Student: The target is a DUF4325 domain-containing protein from Pseudomonadota, possibly just one domain of it, with this sequence: MAVQKVLNIAKDFSRYPAGRVVTDGPYSGQGFREEFLVPAMEAGEKFTIDLDGTRGYGSSFLEEAFGGLVREGYSSEKILSLLTFQTNDESLIIEIREYIKDA

The starting design is an 86-residue minibinder: SVREAALKEARKIIEDHKEDFKKAKPKNIGDVVEVLVKAAKGSKIFKKLIEEIAKEKGIKDPQIAMLELIYDNEEIVLKMVDEILN

Predicted starting complex, target first:
Amino acid sequence: MAVQKVLNIAKDFSRYPAGRVVTDGPYSGQGFREEFLVPAMEAGEKFTIDLDGTRGYGSSFLEEAFGGLVREGYSSEKILSLLTFQTNDESLIIEIREYIKDA
Amino acid sequence: SVREAALKEARKIIEDHKEDFKKAKPKNIGDVVEVLVKAAKGSKIFKKLIEEIAKEKGIKDPQIAMLELIYDNEEIVLKMVDEILN
Repeated sequence: MAVQKVLNIAKDFSRYPAGRVVTDGPYSGQGFREEFLVPAMEAGEKFTIDLDGTRGYGSSFLEEAFGGLVREGYSSEKILSLLTFQTNDESLIIEIREYIKDA
Repeated sequence: SVREAALKEARKIIEDHKEDFKKAKPKNIGDVVEVLVKAAKGSKIFKKLIEEIAKEKGIKDPQIAMLELIYDNEEIVLKMVDEILN
């Protein structure tokens, strides 16, 4: 019986995600992508991304984290097959899916 | 207070970097934070005030203290941006 892993941004990365690239600070979208998302994609395992518990997200953070996966060479179809999103703010899911589809 | 002084300096930073904020077209406080954090790197006054806040609150990473200040004062900061850009 497979257990789907949960990646909680607030607990595992930061309650205060901010910025696009690593020169913007330690909790950037690039940093999150490189530390957590790329390894998840390479493992080929399904993950639930829990977006709740942070103080919020900027558009640049989200676009770099998730749109950046497409720019790394992962297909939008593959990304969406492996990543599921959990949040009380469904607009975040819509925004993230748009970045993945439009990158 | 130190928090009030930090918010006043944040306003000055936004004014001094008005074109960066216009270019970013921020939609929410998270968008503002992304521009402000980058712009604030050039302010020694703001850095010192944030370090004082971090010390007062027992926060080890000054960047966390800065983010907390901005998010806890979201309405004030958004109003500053709106007033400066429009």

How does it sit on the target?

Tutor: The prediction cannot place it reliably, so there are no contacts to trust at the outset. All the structures and binding effects we discuss come from a model, and none is a laboratory measurement.

Student: What does E34R, in the binder's second helix, do?

Tutor: Computed binding goes down. The mutation swaps a negative side chain for a longer, positive one, but neither version has a dependable pose, so contacts cannot explain the drop. We keep the starting design.

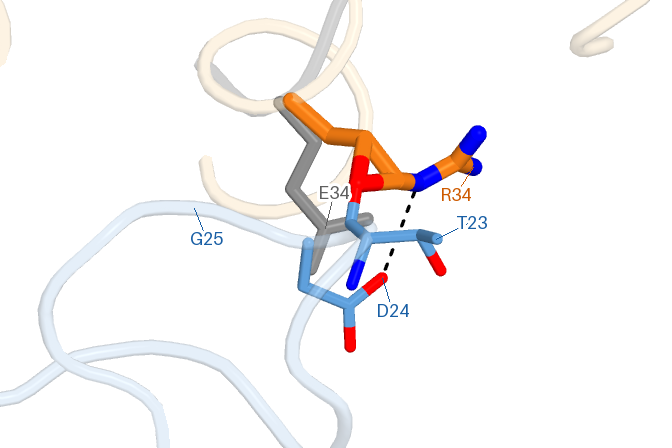
E34R near target Thr23, Asp24 and Gly25, with the old binder laid onto the new pose, the old side chain gray, the new one orange and target residues blue. Here and below, any dashes link polar atoms that lie close in one sampled model; only those that persist from model to model count as bonds in the text.

Student: And I64E, in the fourth helix?

Tutor: Predicted binding is about the same. Replacing a hydrophobic side chain with an acid leaves the placement just as uncertain, and the mutation is not kept.

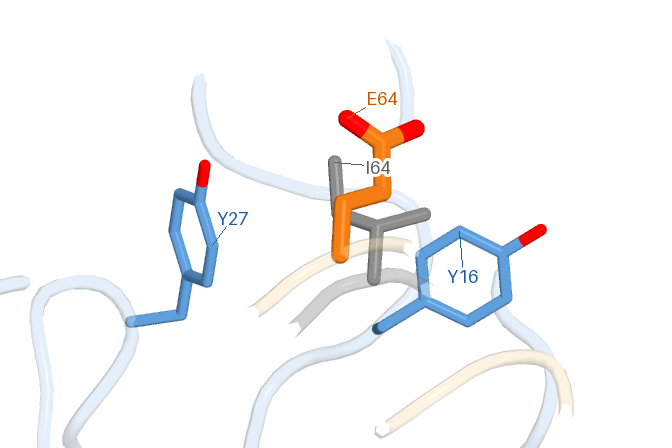
I64E with target Tyr16 and Tyr27.

Student: What about N28Y in a loop, together with G30N, D31T and K38N in the second helix?

Tutor: This candidate is inferior by the score. It adds an aromatic ring and removes charges, still without a settled pose. No single mutation can be blamed, and the starting design remains the current lead.

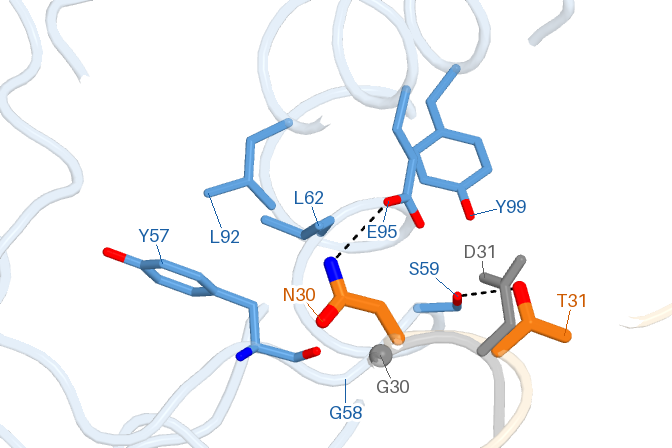
G30N and D31T near target Tyr57, Gly58, Ser59 and Glu95, with the old binder laid onto the new pose.

Student: How do E34L, K41Y, E68I and Y71D fare together?

Tutor: The predicted effect is negative. Charged residues in the second and fourth helices become more hydrophobic, while an aromatic one becomes an acid. With the binder still unplaced, the cause is unclear, and all are dropped.

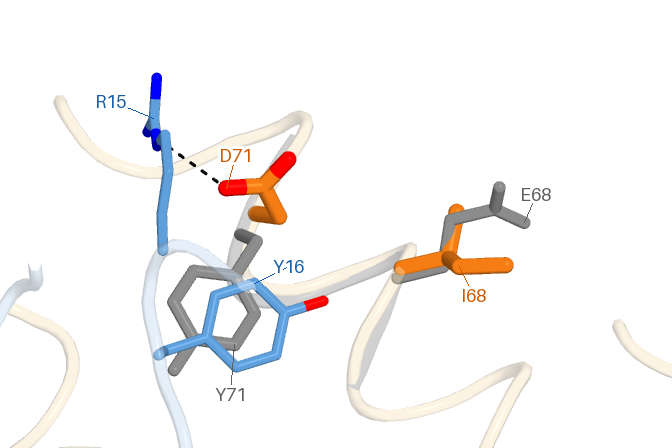
Y71D and E68I near target Arg15 and Tyr16, with the old binder laid onto the new pose.

Student: What happens with L67M, in the fourth helix?

Tutor: Computed binding goes up sharply, and this becomes the current lead. The binder now has a credible pose, with Met67 resting against Tyr16 in a target loop. Methionine is unbranched and more flexible than leucine, so it may fit against that ring more easily.

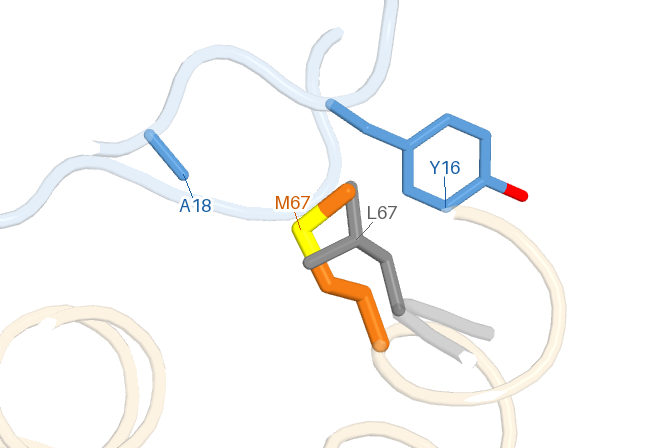
L67M with target Tyr16 and Ala18.

Student: Suppose the same position changes again, with M67P?

Tutor: It is predicted to bind more weakly than the current lead. Proline still touches target Tyr16, and there is even new packing, of binder Gln63 against target Pro26 and binder Glu68 against Tyr16. Those contacts do not explain the loss. Proline's tendency to distort helices might, as might its shorter reach. Met67 stays.

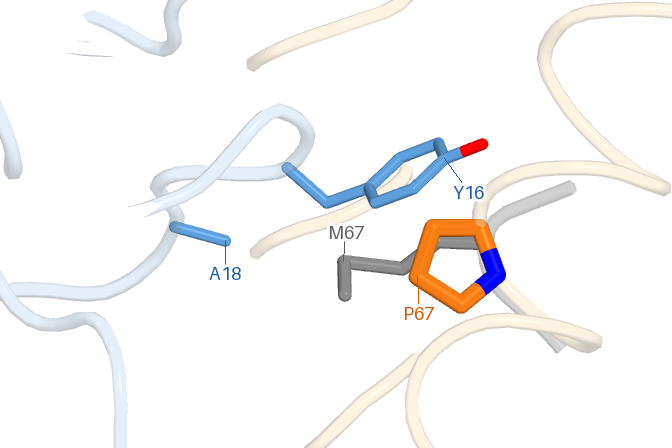
M67P with target Tyr16 and Ala18.

Student: What about D72G, further along that helix?

Tutor: Computed binding goes down steeply. In the current lead, Asp72 forms a salt bridge with target Arg55. Glycine has no side chain to pair with it and tends to loosen helices, and the pose becomes unreliable. The mutation is discarded.

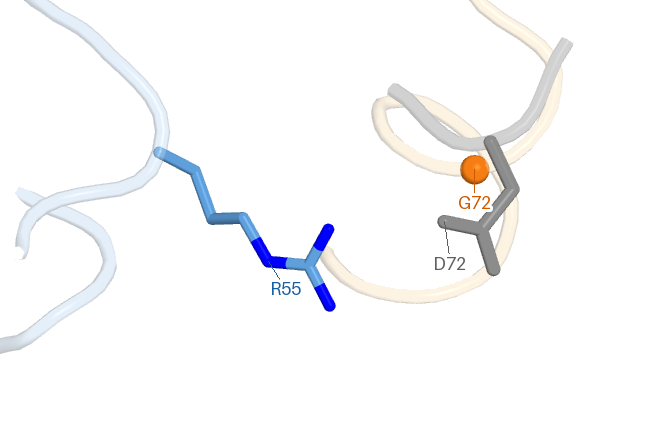
D72G with target Arg55.

Student: And D72E?

Tutor: The predicted effect is negative, though less severe. Glu72 only grazes target Arg55. Binder Glu68 forms a salt bridge with that arginine instead, and binder Tyr71 loses its packing against target Gly56. Since the charge is unchanged, I infer that length matters too, with the shorter aspartate placing its acid better. We keep Asp72.

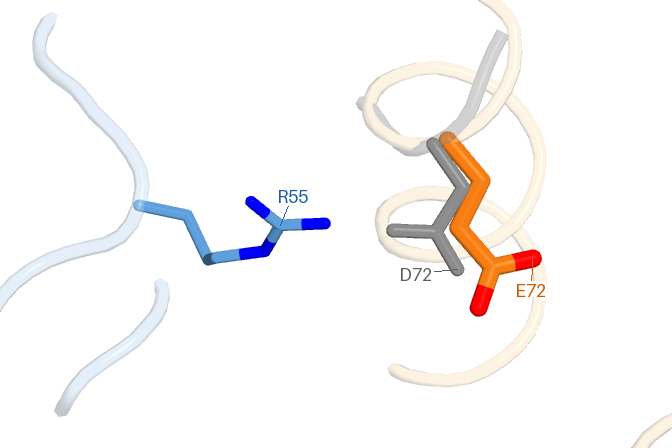
D72E with target Arg55.

Student: Back in the second helix, what does E34I do?

Tutor: The candidate is far inferior by the score and is set aside. In the current lead, Glu34 lies against target Ala18, Gly19, Gly58 and Ser60, and hydrogen-bonds to the backbone of Gly19, Ser60 and Phe61. Backbone NH groups at the start of a helix are a classic site for a carboxylate. Isoleucine cannot make those bonds, which probably explains why no clear pose survives.

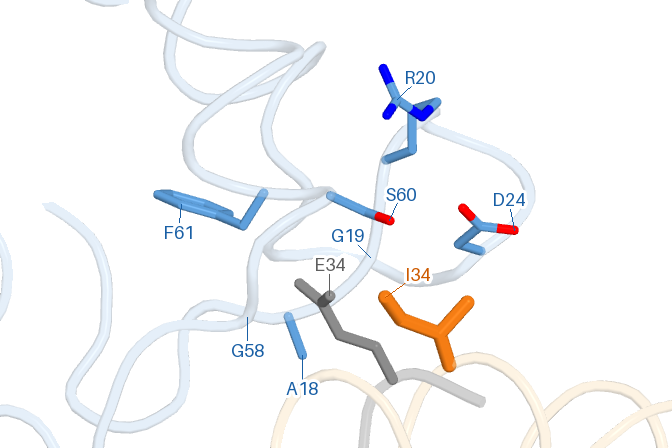
E34I with target Ala18, Gly19, Gly58, Ser60 and Phe61.

Student: How about Y71E, in the fourth helix?

Tutor: It is predicted to bind much more weakly. Tyr71 lies against target Arg55 and Gly56, and with glutamate the placement becomes uncertain. An acid might seem a natural partner for arginine, but this spot appears to suit the broad surface of tyrosine, so Tyr71 stays.

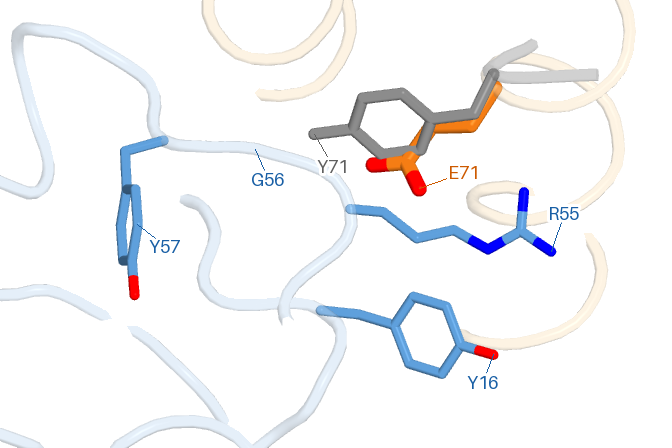
Y71E with target Tyr16, Arg55, Gly56 and Tyr57.

Student: What comes of Q63F, in the same helix?

Tutor: Computed binding goes up by a large margin. Gln63 merely brushes target Asp24, Gly25 and Pro26, whereas Phe63 packs against target Pro26 and Tyr27. Binder Glu68 also gains packing against target Tyr16. Proline and tyrosine rings make good partners for an aromatic side chain, which likely accounts for the gain. This candidate, carrying L67M and Q63F, is now the current lead.

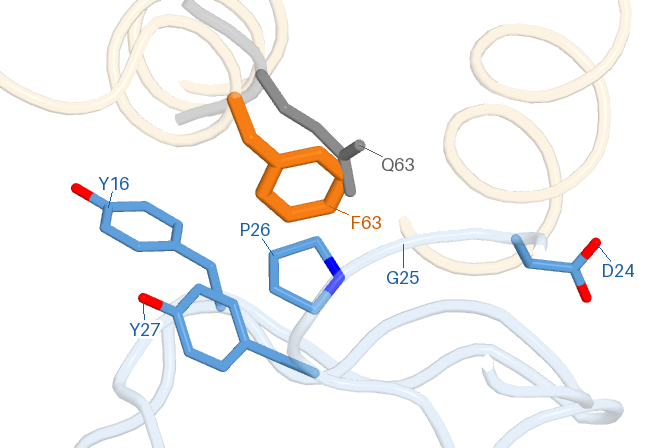
Q63F with target Tyr16, Asp24, Gly25, Pro26 and Tyr27.

Student: What if E34Q, V37Y, F63L and Y71W are combined?

Tutor: The predicted effect is strongly negative, and the model can no longer place the binder. Glu34, which in the current lead also hydrogen-bonds to the side chain of target Ser60, loses its charge. Val37, at the edge of target Asp24, grows much bulkier. Phe63 gives up the ring that meets target Pro26 and Tyr27, and a larger ring replaces Tyr71 against target Tyr16, Arg55 and Gly56. Any of these could contribute, and none is kept.

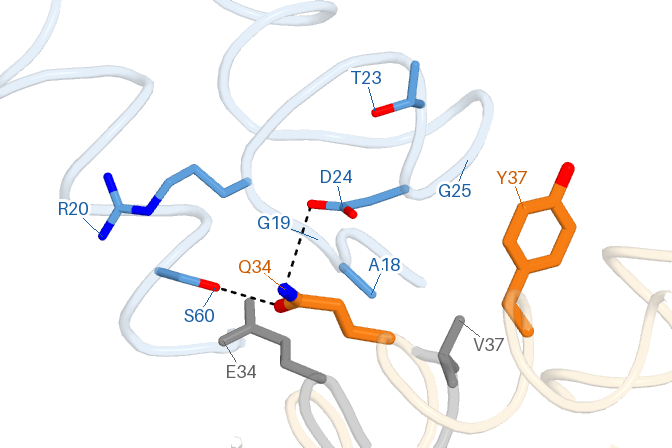
E34Q and V37Y with target Ala18, Gly19, Asp24 and Ser60.

Student: And A39S, in the second helix?

Tutor: Computed binding is essentially unchanged. Neither alanine nor serine makes lasting contact with the target here, so the added hydroxyl has no apparent partner on it. The current lead stands.

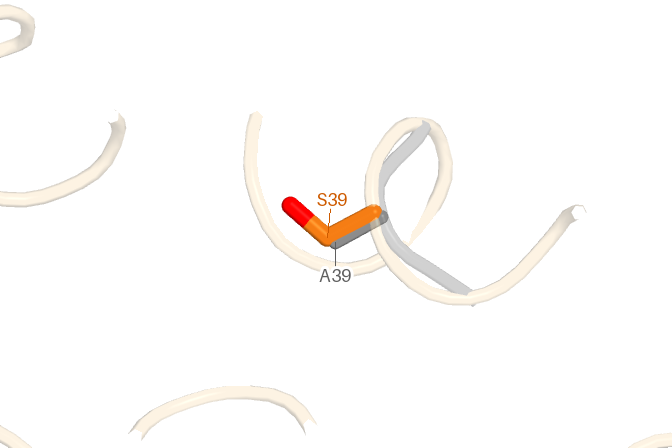
A39S, with no target residue close enough to be drawn.

Student: What about G30M, I64Y, E68L and Y71F together?

Tutor: Computed binding goes down heavily, and the pose is no longer dependable. Gly30 skims target Tyr57 and Gly58, and Ile64 packs against target Tyr16, so larger residues may crowd either spot. Leucine cannot keep the hydrogen bond from Glu68 to Tyr16, and phenylalanine lacks the hydroxyl of Tyr71. The effects cannot be separated, and the whole set is dropped.

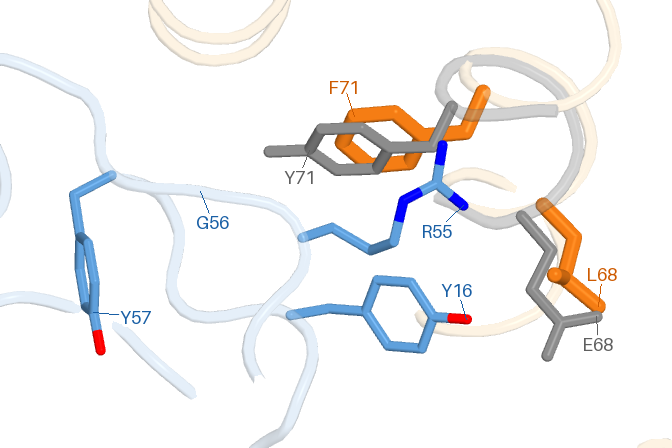
Y71F and E68L with target Tyr16, Arg55, Gly56 and Tyr57.

Student: What does I45K do, in the third helix?

Tutor: The predicted effect is about neutral. Neither residue engages the target consistently, which may be why a new charge makes so little difference. It is not carried forward.

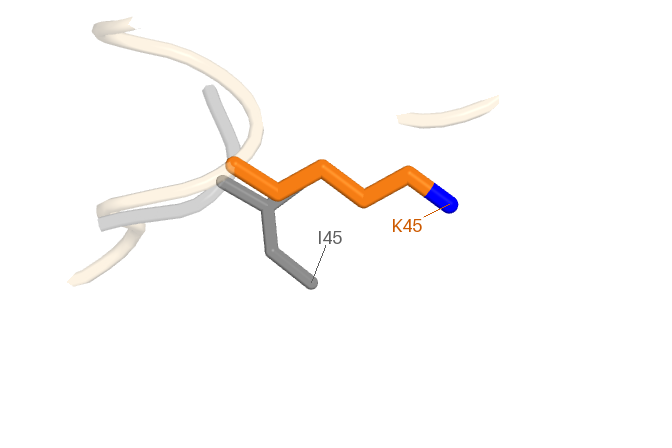
I45K, with no target residue near enough to be shown.

Student: How does the binder fare with P26I, V37I, K57E and M66F?

Tutor: It is predicted to bind more tightly and becomes the current lead. Of the mutated residues, only Ile37 steadily touches the target, packing against Asp24 where the smaller valine barely reaches. Binder positions 26, in a loop, and 57 and 66, in the third and fourth helices, make no lasting contact before or after.

The interface also shifts elsewhere. Binder Lys27 gains a salt bridge with target Glu95, Glu34 adds a hydrogen bond to the backbone of target Ser59, and Met67 picks up target Ala18. Meanwhile, binder Lys38 stops packing against target Asp24, and Tyr71 against target Tyr16. The gain belongs to the set, since no mutation is isolated.

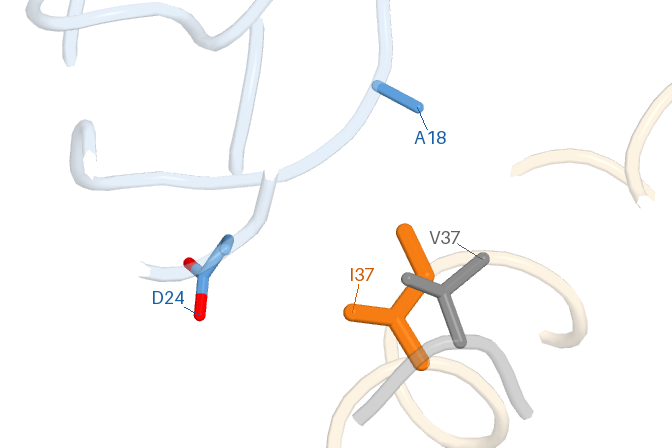
V37I with target Ala18 and Asp24.

Student: Which design is best overall?

Tutor: That one, which carries L67M, Q63F, P26I, V37I, K57E and M66F. It is far superior to the start by the score, and its interface is predicted with confidence: SVREAALKEARKIIEDHKEDFKKAKIKNIGDVVEVLIKAAKGSKIFKKLIEEIAKEEGIKDPFIAFMELIYDNEEIVLKMVDEILN

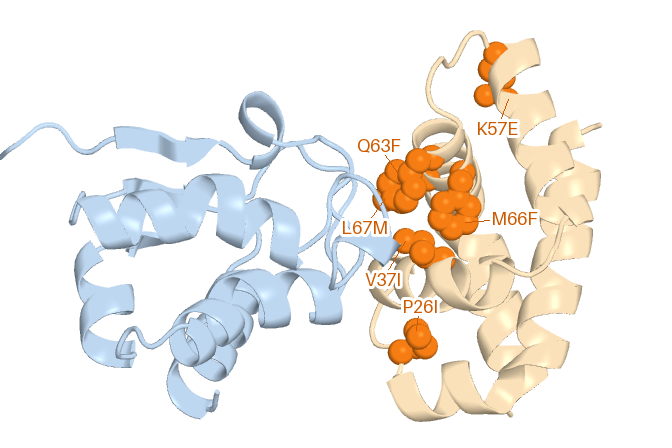
The whole final complex, with the target pale blue, the binder pale orange and side chains that differ from the start as orange spheres.

Student: So what does this target want from a binder?

Tutor: The predictions favor a polar anchor on the second helix and a packing face on the fourth. The anchor is Glu34, which bonds to the backbone of target Gly19, Ser59, Ser60 and Phe61. Nearby, binder Asp31 and Lys27 hydrogen-bond to target Ser59, Lys27 pairs with target Glu95, and Ile37 rests against target Asp24.

On the fourth helix, the clearest gains come from an aromatic ring at 63, against target Pro26 and Tyr27, and a flexible methionine at 67, against target Tyr16 and Ala18. Binder Ile64 and Glu68 also meet Tyr16, though their individual worth is less certain. Around target Arg55, the favored arrangement is tyrosine at 71 for packing and the short aspartate at 72 for a salt bridge, with Glu68 pairing there too.

The predictions argue against a hydrophobic or positive residue at 34, proline at 67, an acid at 71, and removing or lengthening the side chain at 72. They suggest little gain from changes at 39 and 45, which lie outside the interface.